The target was tRNA dimethylallyltransferase from Verrucomicrobiota.

Target sequence: MHAQVIGRWSEQVEPGRPLFVVGPTGVGKTEFAHELAERCGARLLSMDSMQVYRGLDRGTAKPSPEERARFGYGGIDLVDWRASFSAAQYRDHAQAFLEACERRGHPVVVVGGTGLYYRSLVRGLCAAPPGDPALRRELERLSVSELAERLAAVDPEAFADVDRRNPRRLIRAIEVKEASGISIREWQARTTRPVLRRFRTLWLERPAGALRKRIAARVGSMLASGWIEEVADRLREAGPDVLFRCPAIGYARIARFLVHGGSRERLAEEIAADTYRYAKKQLTWFRKESSVRYWLMLEEHAPLPWCSRSAE

Starting minibinder sequence: MKLRVPLGGKSVELVYDPEKKSVKIAGSPNSKVVDLFKLPKKPVEIFSDDPAKLFSDFQDQLIKIDDELQ

A model of the two together, with the target as the first chain:
Amino acid sequence: MHAQVIGRWSEQVEPGRPLFVVGPTGVGKTEFAHELAERCGARLLSMDSMQVYRGLDRGTAKPSPEERARFGYGGIDLVDWRASFSAAQYRDHAQAFLEACERRGHPVVVVGGTGLYYRSLVRGLCAAPPGDPALRRELERLSVSELAERLAAVDPEAFADVDRRNPRRLIRAIEVKEASGISIREWQARTTRPVLRRFRTLWLERPAGALRKRIAARVGSMLASGWIEEVADRLREAGPDVLFRCPAIGYARIARFLVHGGSRERLAEEIAADTYRYAKKQLTWFRKESSVRYWLMLEEHAPLPWCSRSAE
Amino acid sequence: MKLRVPLGGKSVELVYDPEKKSVKIAGSPNSKVVDLFKLPKKPVEIFSDDPAKLFSDFQDQLIKIDDELQ
């Protein structure tokens, strides 16, 4: 029954105008995106900051090797799990992938939930560092004229161009100069442009109770399917210090469980709670993205078409 | 299932009810948009033997209208 709804979204995907299927972890965006790609012949680009790491497989919900081959997936296994990987590096990878697909006439569906990766593709990145919170609190007590005087002293170049009546912009310019020694004007010249001019973004959502249940079930399944053994292997390879700082949800908790002991039941509960907190942060981020124009609330009792196998 | 689409700075919602076999169109669209594209001026609920097709047809129309307003 929902196959017709999904079928119409596949008609909105064309070469040079990718469709972003975004949503919180556990919402079902991968299944939705695979259904779209089946219908329109799209390639898939993962937009997930955890799936870029080689060696973190069982706890990151990566598509299977068969699915990766079938859909020509990008955005997966880009770097060793011990390395760092930035939104700028994601942007460069994604740009190359999107350009190659456009040259070949392949539509693209971008599927994931990493807000900073999304921003890098649709708005660009500002490279300027965050400000010192203590300095910001100090500056927020100043009047607009006091802020303007301080900026004129600290960064005359920024002062010449800034909206002198906007205290937030004056504060930001001061913070950047103080944090980096480099004018915000220089940082703005280094800001990358968006990769995409033509795209659509669809946000998938579920009621909170349904999302919690889906997250808990997925965590339980992953723990039962070799995730703990995977973390044990990574511990033998790199030691506990590396794993304790692993940013992929669940990996540090499993590493501490293996080193210090604990209850498997409590481990599962803690990972599910972490996962739900991450899902809420994803929702908060994407609510602020003005290019997310379409919101689709999925009802708990109305399964997505791929679950029925009747979509074809 | 519920889809929200911004039209002229306001949102329209399509609500699919498979038990009722209906599609509801609701929200507060911009009055210029309502007049230009002949949208319903008040919330309506439309019953259909094929409500998924009805929802899909409205979905496509609203997306096209949103494109024209960009």

All structures and effects described here were computed from predictions of the binding interface, and none was measured.

## Lysine 24 to threonine

The first design changed lysine 24 to threonine in the binder's third strand, where the lysine made no steady contact with the target. Predicted affinity improved greatly over the starting design, and the mutation was carried forward.

Thr24 made no steady contact either. Elsewhere, binder Ala52 gained a contact with target Gln4, and binder Phe55 with target Met1, while binder Pro6 left target Tyr294 and binder Lys53 lost a backbone hydrogen bond to target Gln4. Threonine suits strands and may have steadied the fold, but no direct interaction explained the gain.

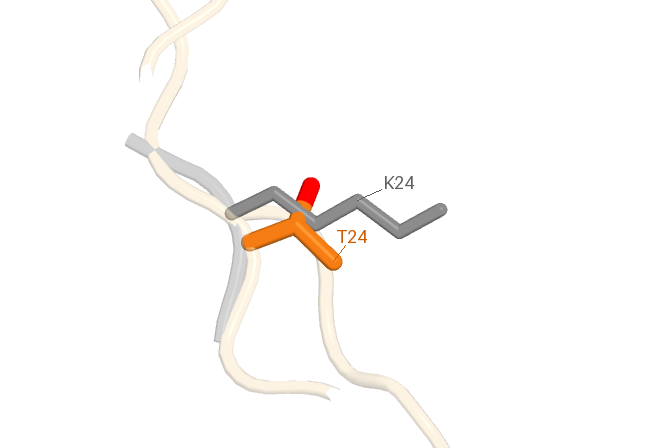
Lysine 24 to threonine, with the old side chain gray and the new one orange; target residues, blue in the close-ups, are too distant to appear here. Each close-up shows one of several predicted models, with close polar atoms joined by dashes; the description keeps to bonds found in a majority of the models.

## Glutamine 59 to methionine

In the binder's second helix, glutamine 59, which lay against target Trp9 and hydrogen-bonded to it, was changed to methionine. The mutation left predicted binding about level with the best design so far and was not kept.

Met59 touched target Val5, Arg8 and Trp9 but made no hydrogen bond. Broader packing probably offset the lost polar interaction.

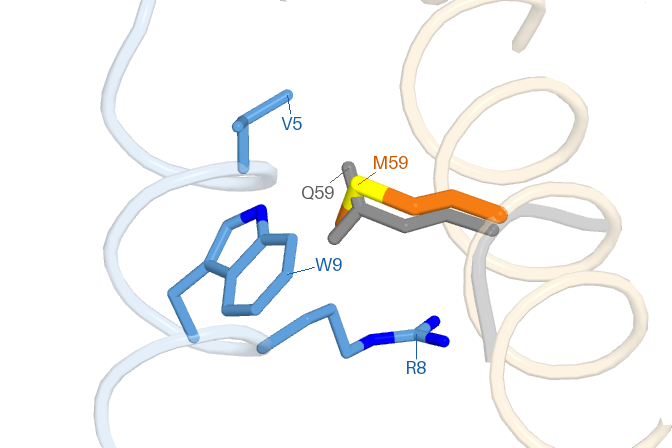
Glutamine 59 to methionine, with target Val5, Arg8 and Trp9.

## Aspartate 67 to arginine

Binder aspartate 67, late in the second helix, formed a salt bridge with target Arg200. Changing it to arginine brought a large decline in predicted binding relative to the best design so far, and Asp67 was retained.

Arg67 rested against target Arg200, putting two positive charges together where there had been an attractive pair. That repulsion was the likely cause, although binder Ala52 and Phe55 also lost their respective contacts with target Gln4 and Met1.

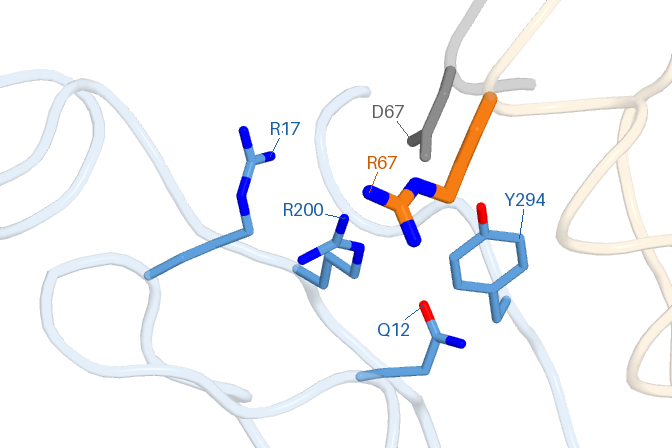
Aspartate 67 to arginine, with target Gln12, Arg17, Arg200 and Tyr294.

## Arginine 4 to glutamine

Arginine 4, in the binder's first strand, was changed to glutamine. The arginine had paired with target Trp295 through the backbone and also packed against it. Predicted affinity turned out far lower than for the best design so far, and the mutation was dropped.

The backbone hydrogen bond survived, but the packing did not. The binder shifted, and its Met1 and Phe55 lost contact with target Met1. Arginine's long, positively charged side chain suits an aromatic ring, and the shorter, neutral glutamine apparently could not replace it.

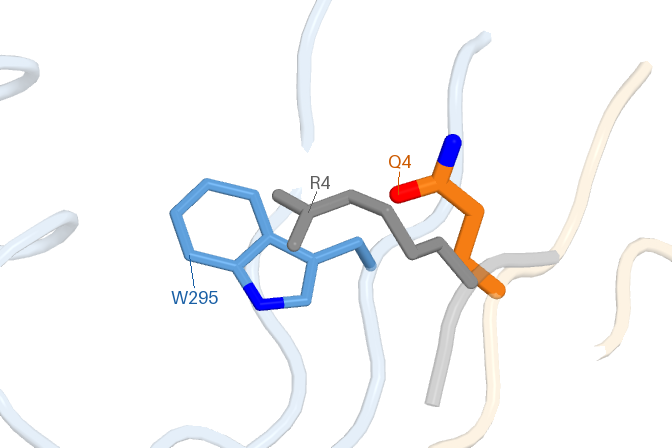
Arginine 4 to glutamine, with target Trp295.

## Serine 56 to leucine

Serine 56, in the binder's second helix, touched target Arg8 and made a backbone hydrogen bond to it. Changing it to leucine rendered the binder neither clearly stronger nor weaker in prediction than the best design so far, so serine stayed.

Leu56 kept the hydrogen bond and reached target Met1, Gln4, Val5 and Arg8. Binder Asp60 no longer lay near the like-charged target Glu11, but binder Ala52 left target Gln4 and binder Phe55 left target Val5. The leucine seemed to take over its neighbors' contacts with little net benefit.

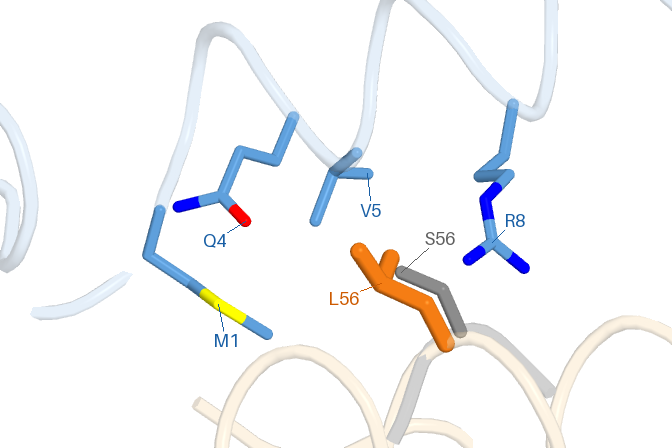
Serine 56 to leucine, with target Met1, Gln4, Val5 and Arg8.

## Lysine 53 to glutamate

Binder lysine 53, early in the second helix and close to the positive charge of target Arg8, was changed to glutamate. The model indicated impaired binding compared with the best design so far, and the mutation was set aside.

Glu53 only grazed target Gln4 and Arg8 and formed no salt bridge, while the Met1 residues of the two chains separated. An opposite charge nearby was evidently not enough, and the contacts did not clearly explain the decline.

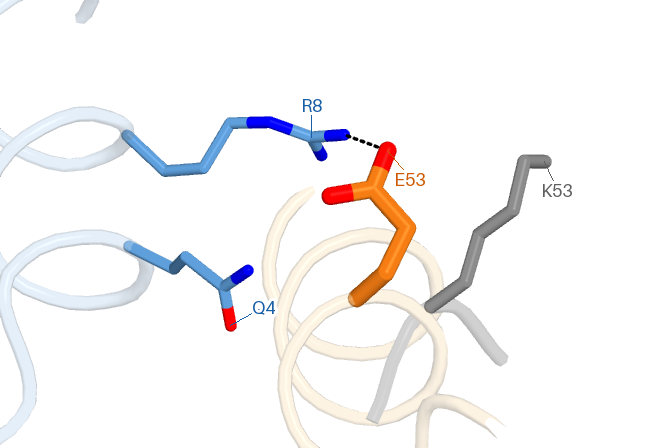
Lysine 53 to glutamate, with target Gln4 and Arg8.

## Glutamine 70 to tyrosine

The binder's C-terminal residue, glutamine 70, lay against target Arg293 and was changed to tyrosine. In silico, affinity fell far below that of the best design so far, and the mutation was not adopted.

Tyr70 still touched target Arg293, but binder Ala52, Phe55 and Ile63 lost contacts with target Gln4, Met1 and Gln12, respectively. Aromatic rings often pair well with arginine, but here the bulk may have disturbed the seating of the preceding helix.

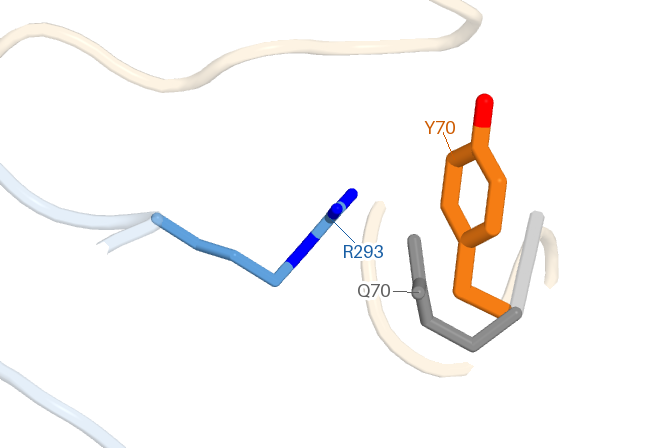
Glutamine 70 to tyrosine, with target Arg293.

## Glutamine 70 to tryptophan

The next design changed binder glutamine 70 to tryptophan, again at the contact with target Arg293. This greatly reduced predicted binding relative to the best design so far, and glutamine remained.

Trp70 kept that contact and no others changed, so the contacts did not account for the loss. Together, the two aromatic variants suggested that this end of the binder suited a smaller, flexible, polar side chain.

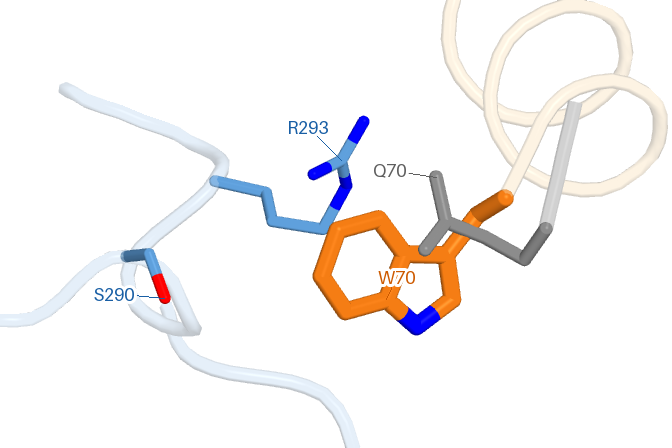
Glutamine 70 to tryptophan, with target Ser290 and Arg293.

## Alanine 52 to phenylalanine

Alanine 52, near the start of the binder's second helix, sat against target Met1 and Gln4. Introducing phenylalanine gave a decline in predicted binding from the best design so far, and the mutation was discarded.

Phe52 only brushed target His2, Gln4 and Val5. Binder Lys53 regained its backbone hydrogen bond to target Gln4, but binder Met1, Tyr16 and Phe55 all lost target Met1. The ring was probably too large for the snug cluster around the target's N-terminus.

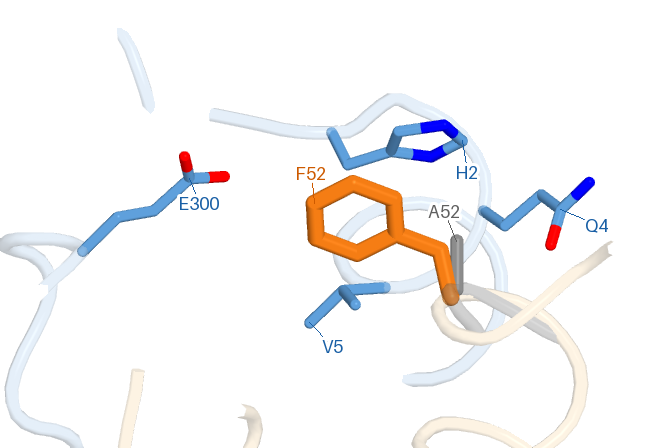
Alanine 52 to phenylalanine, with the old binder overlaid on the new pose and target His2, Gln4, Val5 and Glu300 shown.

## Aspartate 66 to methionine

Aspartate 66, in the binder's second helix, was changed to methionine. The aspartate had formed a salt bridge with target Arg293 and had both touched and hydrogen-bonded to target Tyr294. Computed affinity came out far below that of the best design so far, and Asp66 was kept.

The variant could not be placed reliably on the target. Methionine can reproduce neither polar interaction well, which suggested that the carboxylate anchored this end of the helix.

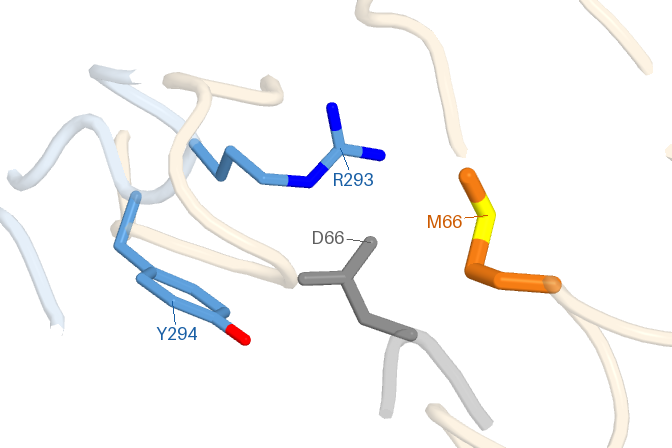
Aspartate 66 to methionine, overlaid on the earlier design's pose, with target Arg293 and Tyr294.

## Phenylalanine 55 to methionine

Phenylalanine 55, in the binder's second helix, contacted target Met1 and Val5. Changing it to methionine made the binder weaker in prediction than the best design so far, and the mutation went no further.

Met55 held only target Val5, and binder Met1, Tyr16 and Ala52 also lost target Met1. New contacts of binder Met1, Leu3 and Tyr16 with target Ile6, Trp9 and His2, respectively, did not appear to compensate. The rigid ring probably organized this hydrophobic cluster better than a flexible chain.

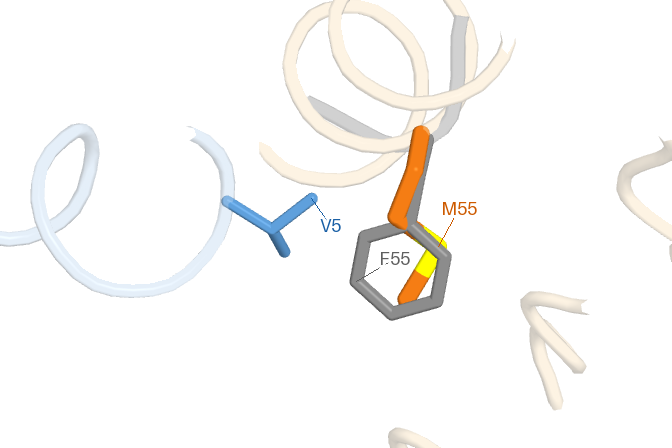
Phenylalanine 55 to methionine, with the old binder overlaid on the new pose and target Val5 shown.

## Isoleucine 63 to histidine

Binder isoleucine 63, nestled in the second helix against target Trp9, Gln12 and Tyr294, was changed to histidine. The model indicated severely impaired binding against the best design so far, and isoleucine was retained.

No dependable binding arrangement emerged. Isoleucine had bridged aromatic residues from a target helix and a target strand, and a flat, polar imidazole was probably a poor fit for that largely hydrophobic site.

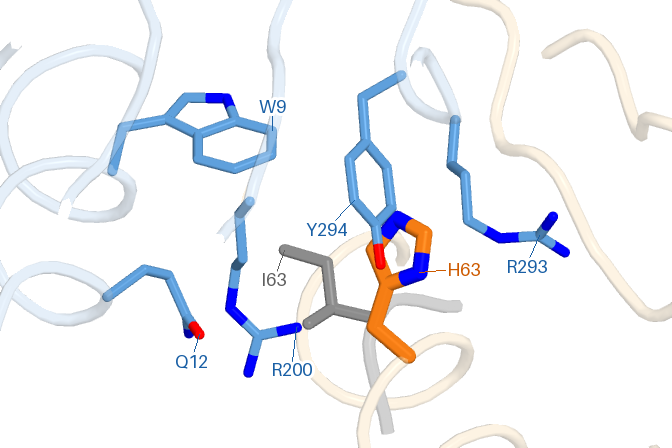
Isoleucine 63 to histidine, overlaid on the earlier design's pose, with target Trp9, Gln12, Arg200, Arg293 and Tyr294.

## Lysine 53 to alanine

This design changed binder lysine 53 to alanine, removing the positive charge near target Arg8. In silico, affinity declined relative to the best design so far, and Lys53 stayed.

Ala53 made a backbone hydrogen bond to target Gln4, but binder Ala52 lost target Gln4 and binder Phe55 lost target Met1. Since neither reversing nor removing the charge helped, the lysine may have supported the neighboring packing despite its apparent repulsion.

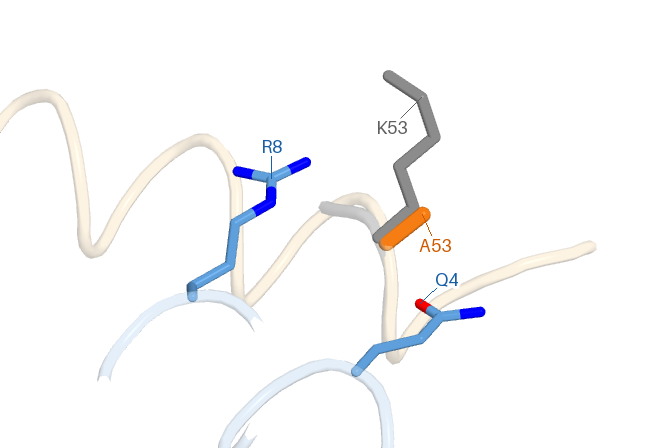
Lysine 53 to alanine, with target Gln4 and Arg8.

## Proline 51 to alanine

Proline 51, at the beginning of the binder's second helix, made only glancing contact with target Met1. Changing it to alanine sharply reduced predicted binding compared with the best design so far, and the mutation was not kept.

The variant's position on the target was uncertain, which the loss of so light a contact could hardly explain. Proline often favors the first turn of a helix, and its rigidity may have positioned binder Ala52 and Phe55.

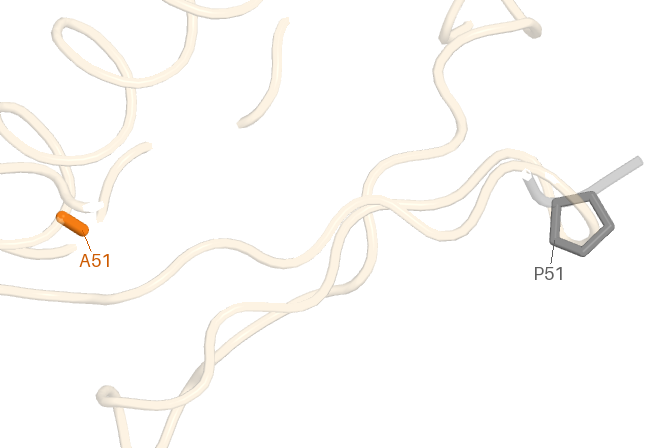
Proline 51 to alanine, overlaid on the earlier design's pose, with no target residue near enough to be drawn.

## Aspartate 57 to proline

Aspartate 57, within the binder's second helix, formed a salt bridge with target Arg8. Introducing proline produced a large drop in predicted binding from the best design so far, and aspartate remained.

The prediction gave no trustworthy complex. Proline removed the negative charge and, lacking a backbone amide hydrogen, probably disrupted the helix as well. This design could not separate the two effects.

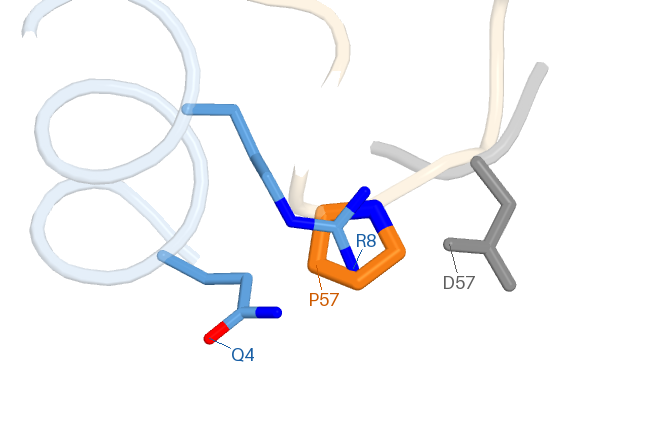
Aspartate 57 to proline, overlaid on the earlier design's pose, with target Gln4 and Arg8.

## Proline 6 to isoleucine

Proline 6, in the binder's first strand, touched target Arg293 and made a hydrogen bond to it through the backbone. It was changed to isoleucine. Predicted affinity turned out higher than for the best design so far, and the mutation was carried forward.

Ile6 kept the packing, and its hydrogen bond with target Arg293 now joined backbone to backbone. Isoleucine favors strands and supplies the amide hydrogen that proline lacks, so it probably extended the pairing between the two chains.

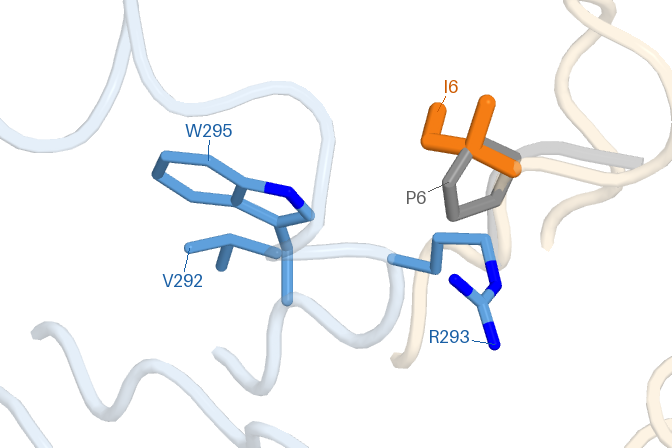
Proline 6 to isoleucine, with the old binder overlaid on the new pose and target Val292, Arg293 and Trp295 shown.

## The final design and the target's preferences

The best design overall combined lysine 24 to threonine with proline 6 to isoleucine. Its interface was confidently modelled, and its predicted binding was far better than at the start.

Final sequence: MKLRVILGGKSVELVYDPEKKSVTIAGSPNSKVVDLFKLPKKPVEIFSDDPAKLFSDFQDQLIKIDDELQ

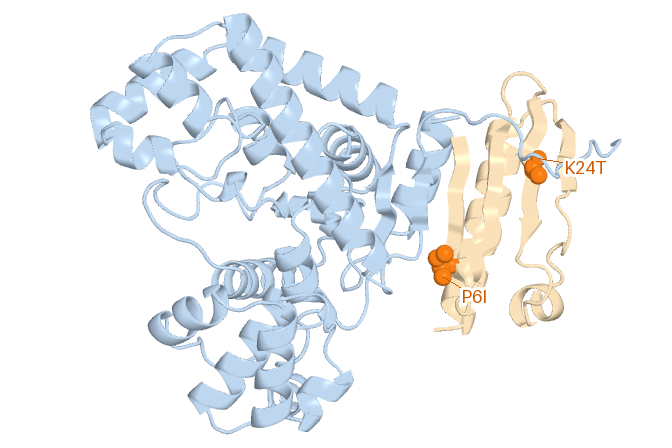
The final complex, with the target pale blue, the binder pale orange and the side chains of binder Ile6 and Thr24 as orange spheres.

The predictions favored a binder strand whose positions 2, 4 and 6 paired with the backbone of target Met297, Trp295 and Arg293. Arginine was preferred to glutamine at binder position 4, and isoleucine to proline at position 6. Away from the interface, threonine was favored at binder position 24.

Along the binder's second helix, the predictions favored small Ala52 and aromatic Phe55 around target Met1, and hydrophobic Ile63 between target Trp9 and Tyr294. Acidic residues matched the target's arginines: in the final design, binder Asp57 and Asp60 paired with target Arg8, Asp66 with target Arg293, and Asp67 with target Arg17 and Arg200. Binder Pro51 and Lys53 were best left alone, while positions 56 and 59 tolerated leucine and methionine without gain.

The predictions disfavored bulky rings at binder positions 52 and 70, histidine at 63, methionine at 55 or 66, a positive charge at 67, and proline at 57 within the helix.